# Mutating a minibinder against a DinB-like protein

The target is a DinB-like domain-containing protein from Bacillaceae.

Target sequence: MQERPSTTEYPAYFQDYMKLVPEGNIVALFKEQERQTSNLLQGLTDEQARFAYDNEKWTIKEVIGHLTDTERIMSYRLLTIARGDVTPLPGFHEDSYVLQAKFTEMTVASLLAQYKAVRASTIALLESLHDQDWVRQGMANGHVTSVRSLAYIMLGHERHHHNVLHDRYFASATYPLNRM

Starting binder sequence: SLLKKIEEALKKEAEDLLEQVSALLEKASKSTSPEEKERYMAEATALMQQNVIVVDQAMAVKKLQE

Every structure and binding outcome described here is a computed prediction, not a measurement.

Round 1. S22E+T45H+Q49M: predicted binding deteriorates versus the starting design. On the binder's first helix, Glu22 rests against target Val144, which serine only grazed. On its second helix, His45 sits more firmly than threonine on target Val86 and Met139, while Met49 keeps glutamine's contact with Val86. The added contact does not explain the loss, and no single mutation can be blamed.

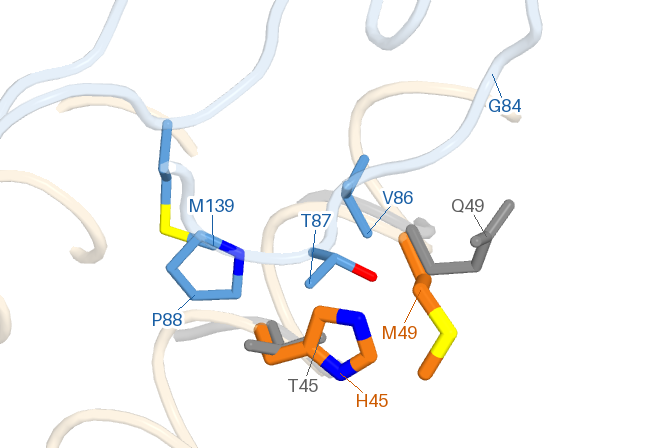
T45H and Q49M near target Val86, Pro88 and Met139, with old side chains gray, new ones orange and target residues blue. These views use one predicted model apiece and draw its polar contacts as dashes; the text follows the consensus of the predictions, so the two can differ.

Round 2. After V21I, the binder is expected to show about the same affinity as the starting design. Isoleucine is one carbon larger than valine and lies against the same target residues, Met139 and Val144, while binder Met48 now also reaches Val144. This hydrophobic patch seems to accept the extra bulk without rewarding it, and the starting design stays.

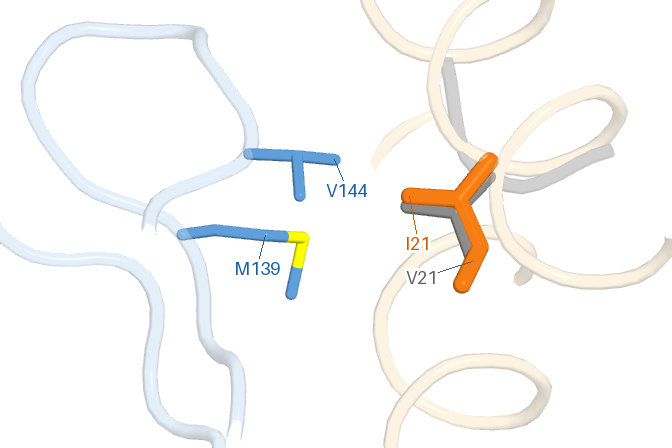
V21I beside target Met139 and Val144.

Round 3. With S22N, predicted affinity for the target increases. Asparagine offers a longer polar side chain with an amide tip, yet like serine it only brushes target Val144, so the contacts do not explain the gain. This variant becomes the best design so far, and S22N is carried forward.

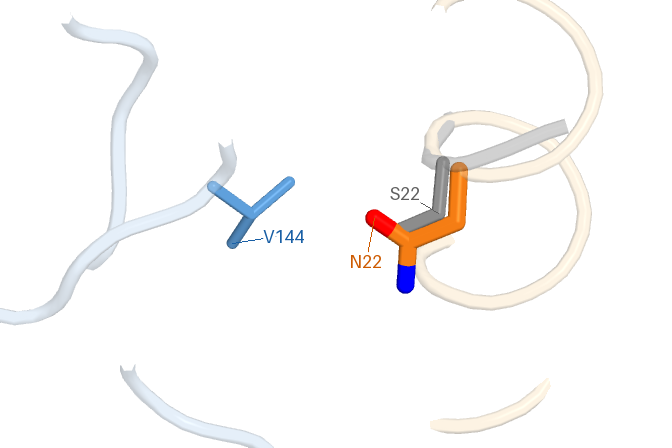
S22N beside target Val144.

Round 4. V21M: modelled binding deteriorates sharply versus the best design so far. Binder Val21 rests on target Val144, whereas methionine finds no lasting contact, although binder Met48 picks up Val144. Since isoleucine was tolerated here, the position probably suits a compact, beta-branched side chain better than a long, flexible one. Valine stays.

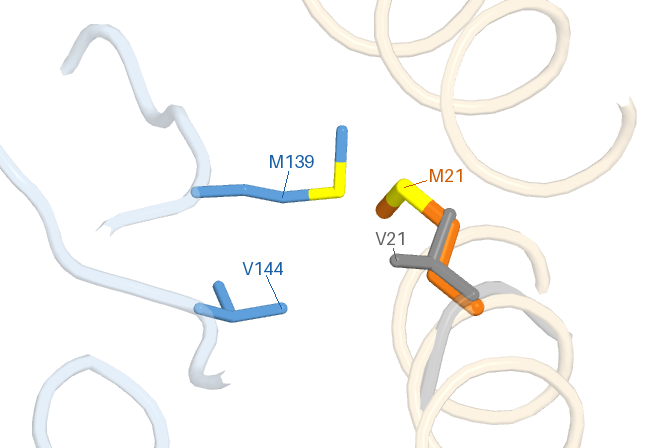
V21M with target Met139 and Val144.

Round 5. After V52P, the binder shows a large predicted loss in affinity relative to the best design so far. Val52, in the second helix, lies just within reach of target Gly84, Val86, Arg136 and Gln137. The variant cannot be placed on the target with confidence and is dropped. Proline lacks the backbone NH needed for helical hydrogen bonding, so a distorted helix is a plausible cause.

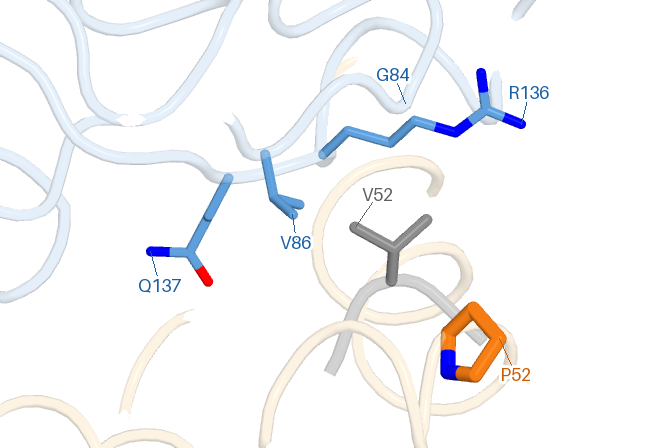
V52P overlaid on the earlier design's pose, near target Gly84, Val86, Arg136 and Gln137.

Round 6. With V21I+T45V+M48A, affinity is expected to fall far below that of the best design so far. Binder Met48 spreads across target Val86, Gln137, Gly138 and Met139, but alanine retains only Val86. Ile21 adds target Met139, and Val45 settles on target Pro88. Elsewhere, binder Asn22 gains a hydrogen bond to the backbone of target Val144, and binder Leu25 reaches target Gly142. Losing methionine's broad coverage is the likeliest cause, though it is not tested alone. The set is discarded.

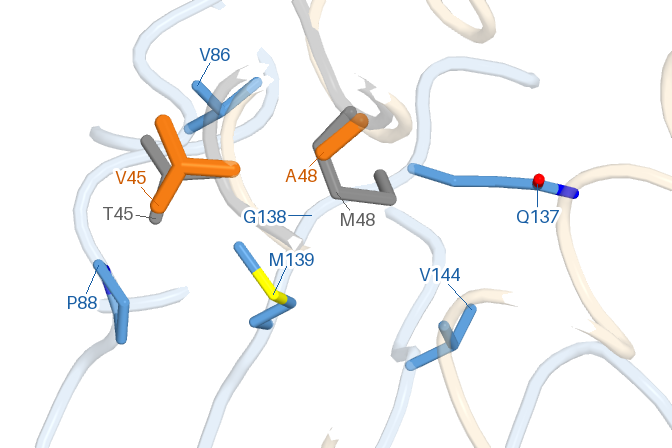
M48A and T45V among target Val86, Pro88, Gln137, Gly138 and Met139.

Round 7. D56Q: computed binding weakens versus the best design so far. Asp56, on the second helix, forms a salt bridge with target Arg136, while neutral glutamine holds no stable contact. Binder Val55 and Met59 also leave target Val135, and binder Leu18 leaves target Gln137, although the Asn22 hydrogen bond reappears. The charge pair probably anchors this end of the helix, and aspartate is retained.

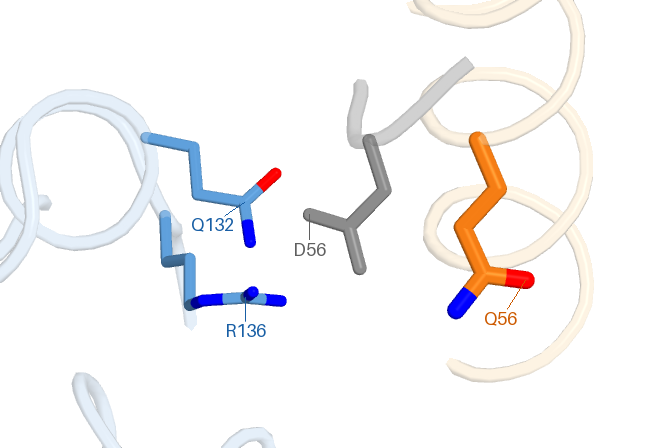
D56Q near target Gln132 and Arg136.

Round 8. After N51S, the binder is predicted to lose affinity relative to the best design so far. Asn51, on the second helix, skims target Gln137, and the shorter serine has no consistent partner. Even that light contact may be useful. Binder Asn22 again bonds to target Val144 and binder Leu25 reaches target Gly142, so these contacts alone do not signal a better design. Asn51 stays.

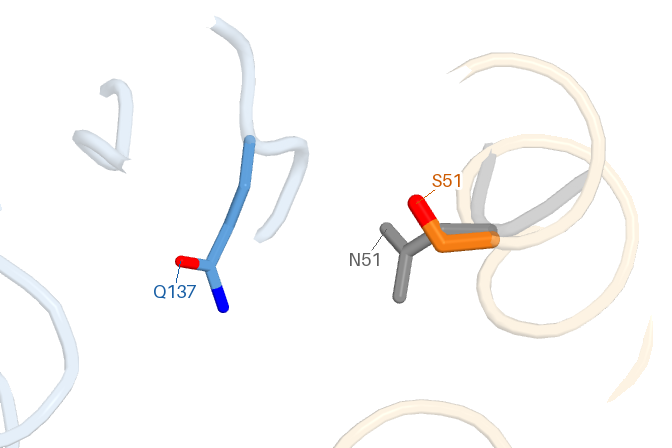
N51S beside target Gln137.

Round 9. With A44K+T45I+V52T, modelled affinity drops steeply from the best design so far. All three original residues, on the second helix, touch the target only lightly: Ala44 at Met139, Thr45 around Val86 and Pro88, and Val52 around Val86 and Gln137. The variant has no reliable bound arrangement and is set aside. A new charge or hydroxyl near hydrophobic target groups may be unfavorable, but the cause is unresolved.

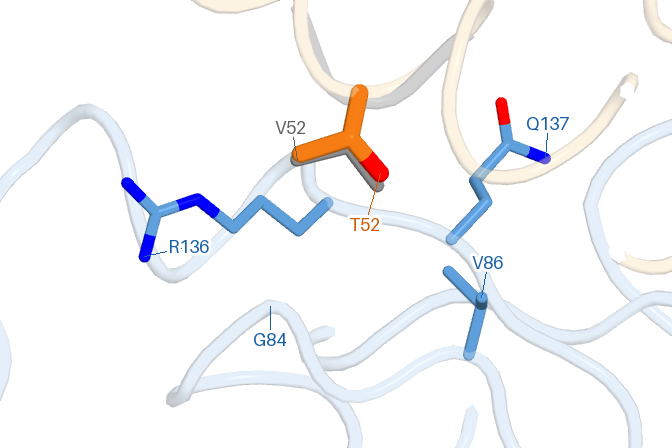
V52T superimposed on the earlier design's pose, with target Gly84, Val86, Arg136 and Gln137.

Round 10. L25M+D56S+K63R: predicted binding is far poorer than in the best design so far. Binder Met25 keeps leucine's contacts with target Met139 and His143 and adds Gly142 and Val144. Arg63, like the lysine before it, has no steady partner. Ser56 gives up the salt bridge to target Arg136, and binder Val55 and Met59 again leave target Val135. The echo of round 7 suggests that losing aspartate accounts for part of the decline. None of these mutations is kept.

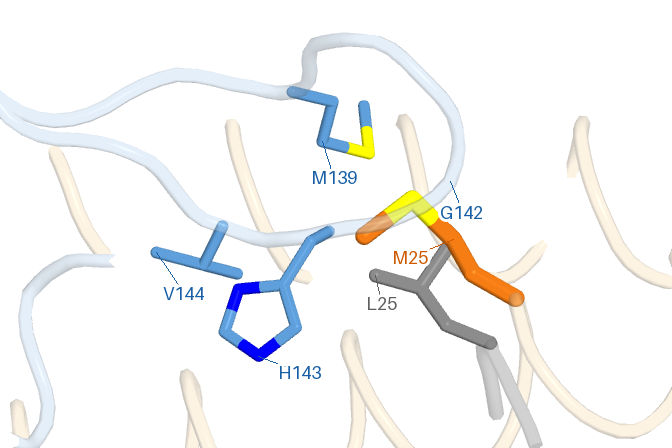
L25M with target Met139, Gly142, His143 and Val144.

Round 11. After L18S+L25Q+V52I, the binder is expected to show much lower affinity than the best design so far. On the first helix, Leu18 covers target Gln137 and Val144, and Leu25 covers target Met139 and His143. Both become polar, while the lightly engaged Val52 grows. No dependable pose emerges, and the variant is dropped. Removing so much hydrophobic surface is a reasonable suspect, though V52I may contribute.

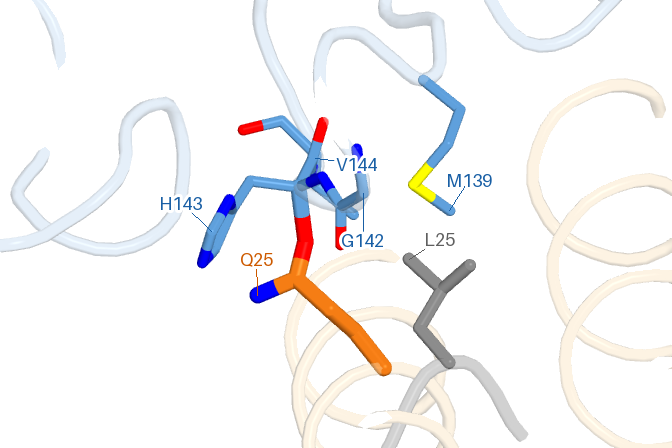
L25Q near target Met139, Gly142, His143 and Val144.

Round 12. With T45Y+Q49V+D56W, computed affinity decreases greatly from the best design so far. Large aromatic rings replace binder Thr45, which grazed target Val86, Pro88 and Met139, and binder Asp56, the partner of target Arg136. Valine shortens the side chain that lay on Val86. The binding geometry becomes uncertain, so crowding and loss of the charge pair are only possible explanations. The set is rejected.

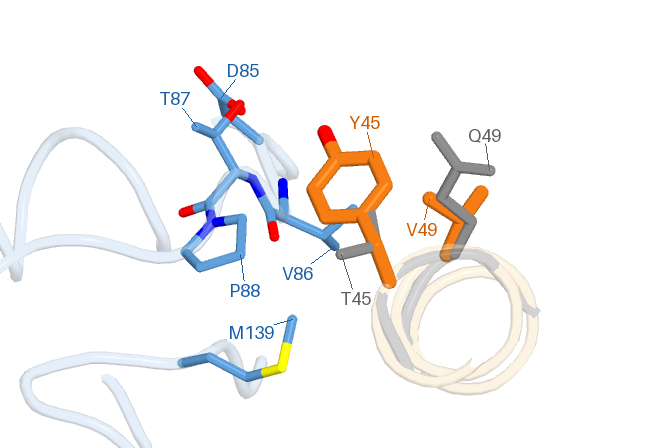
T45Y and Q49V overlaid on the earlier design's pose, near target Val86, Pro88 and Met139.

Round 13. E38K: predicted binding holds about steady versus the best design so far. Neither glutamate nor lysine at this second-helix position engages the target consistently, which probably explains why reversing the charge matters so little. Glu38 stays.

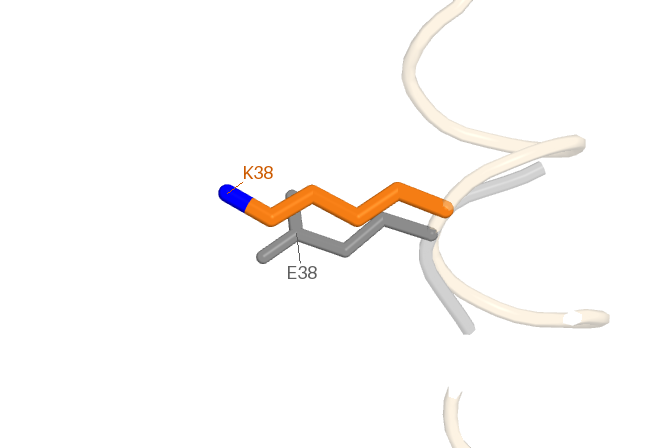
E38K, with no target residue close enough to be drawn.

Round 14. After T45V+Q49K+V55M, the binder shows a predicted gain in affinity over the best design so far. Val45 swaps threonine's hydroxyl for a methyl group and turns a glancing contact into packing against the nonpolar ring of target Pro88. Lys49 stays on target Val86, perhaps through its aliphatic stem, and Met55 stays on target Val135. The better hydrophobic match at position 45 may help, but it is not isolated and also featured in the losing set of round 6. All three mutations are carried forward.

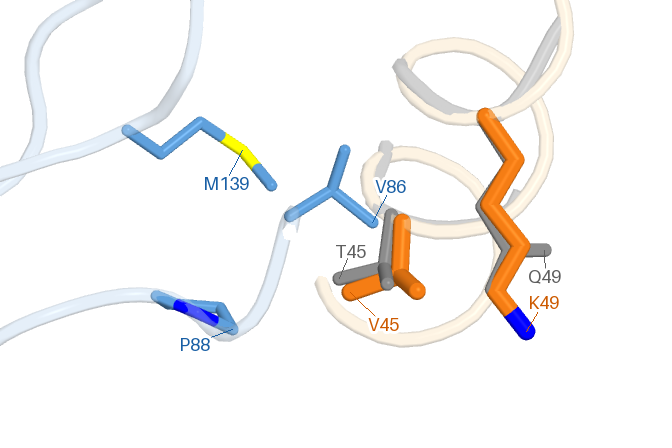
T45V and Q49K with target Val86, Pro88 and Met139.

Round 15. With L18A+V21I+M55V, modelled affinity rises above that of the best design so far. Binder Ala18 gives up target Gln137 but keeps Val144. Ile21 maintains the contacts with target Met139 and Val144, and the restored Val55 still meets target Val135. Binder Asn22 now hydrogen bonds to the Val144 backbone, while binder Leu25 and Asn51 settle against target Gly142 and Gln137, respectively. A smaller residue at 18 may let the helices seat better. V21I was neutral earlier but could act differently here, so the credit belongs to the set, which is adopted.

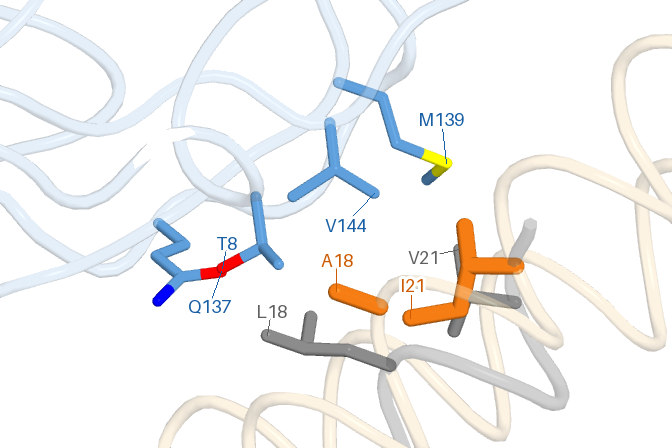
L18A and V21I near target Thr8, Gln137, Met139 and Val144.

Round 16. A18F+N22S+N51L: computed binding deteriorates severely versus the best design so far. A bulky ring replaces the alanine on target Val144. The binder also loses both the asparagine that bonds to that residue's backbone and the one resting on target Gln137. No trustworthy complex is predicted, so crowding cannot be separated from the loss of these amides. The mutations are discarded.

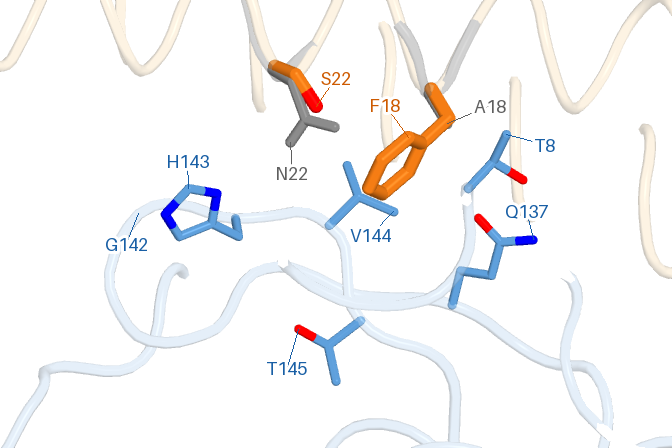
A18F and N22S superimposed on the earlier design's pose, near target Gln137, His143, Val144 and Thr145.

Round 17. After A18M, the binder is expected to show a large loss in affinity relative to the best design so far. Methionine keeps the contact with target Val144 and extends to Gln137, but binder Asn22 loses its hydrogen bond to the Val144 backbone. This single mutation supports the idea that bulk at position 18 disturbs the seating of the first helix, even as it adds contact. Alanine stays.

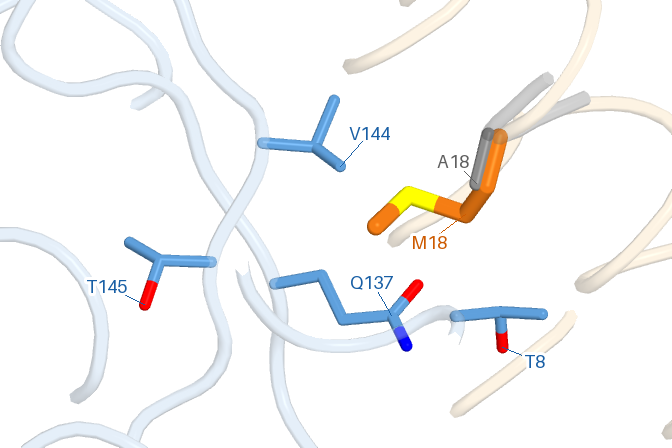
A18M with target Thr8, Gln137, Val144 and Thr145.

The best design overall comes from round 15. It carries L18A+V21I+S22N+T45V+Q49K and is predicted to bind far better than the starting design, with a confidently modelled interface.

Final binder sequence: SLLKKIEEALKKEAEDLAEQINALLEKASKSTSPEEKERYMAEAVALMKQNVIVVDQAMAVKKLQE

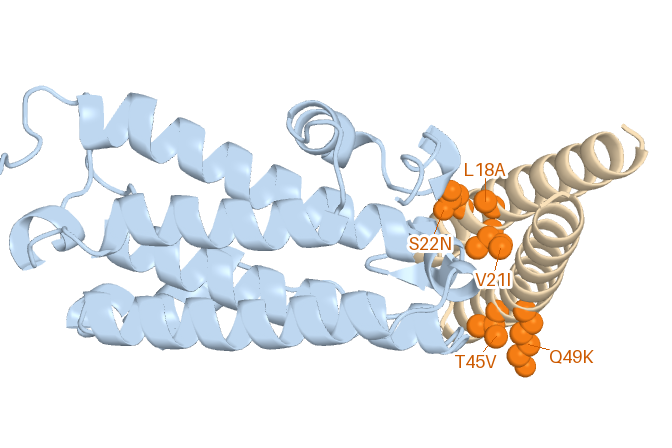
The final complex, with the target pale blue, the binder pale orange and the side chains that differ from the start as orange spheres.

The predictions favor a binder that fits closely around the target's strand residues Gln137 to Met139, His143 and Val144. On the first helix, that means a small Ala18, a beta-branched hydrophobic residue at 21, an Asn22 able to hydrogen bond to the target's backbone at Val144, and a hydrophobic Leu25 over target Met139, Gly142 and His143.

On the second helix, the favored design places nonpolar Met41 and Val45 on target Pro88, a long Met48 across target Val86 and Gln137 to Met139, Lys49 on Val86, and Asn51 against Gln137. A negative Asp56 pairs with target Arg136, while hydrophobic Val55 and Met59 cover target Val135. The final model also pairs binder Lys62 and Lys63 with target Glu3 and Asp131, respectively, though the value of these salt bridges is untested. Single mutations support the choices at binder positions 18, 21, 22, 51 and 56, and the rest are less certain.

The predictions argue against methionine at 18 or 21, serine at 51, proline at 52 and removing the charge at 56. More tentatively, they disfavor shrinking Met48 or making positions 18 and 25 polar together. Extra contact alone is a poor guide, since several variants touch more of the target and are still predicted to bind less well.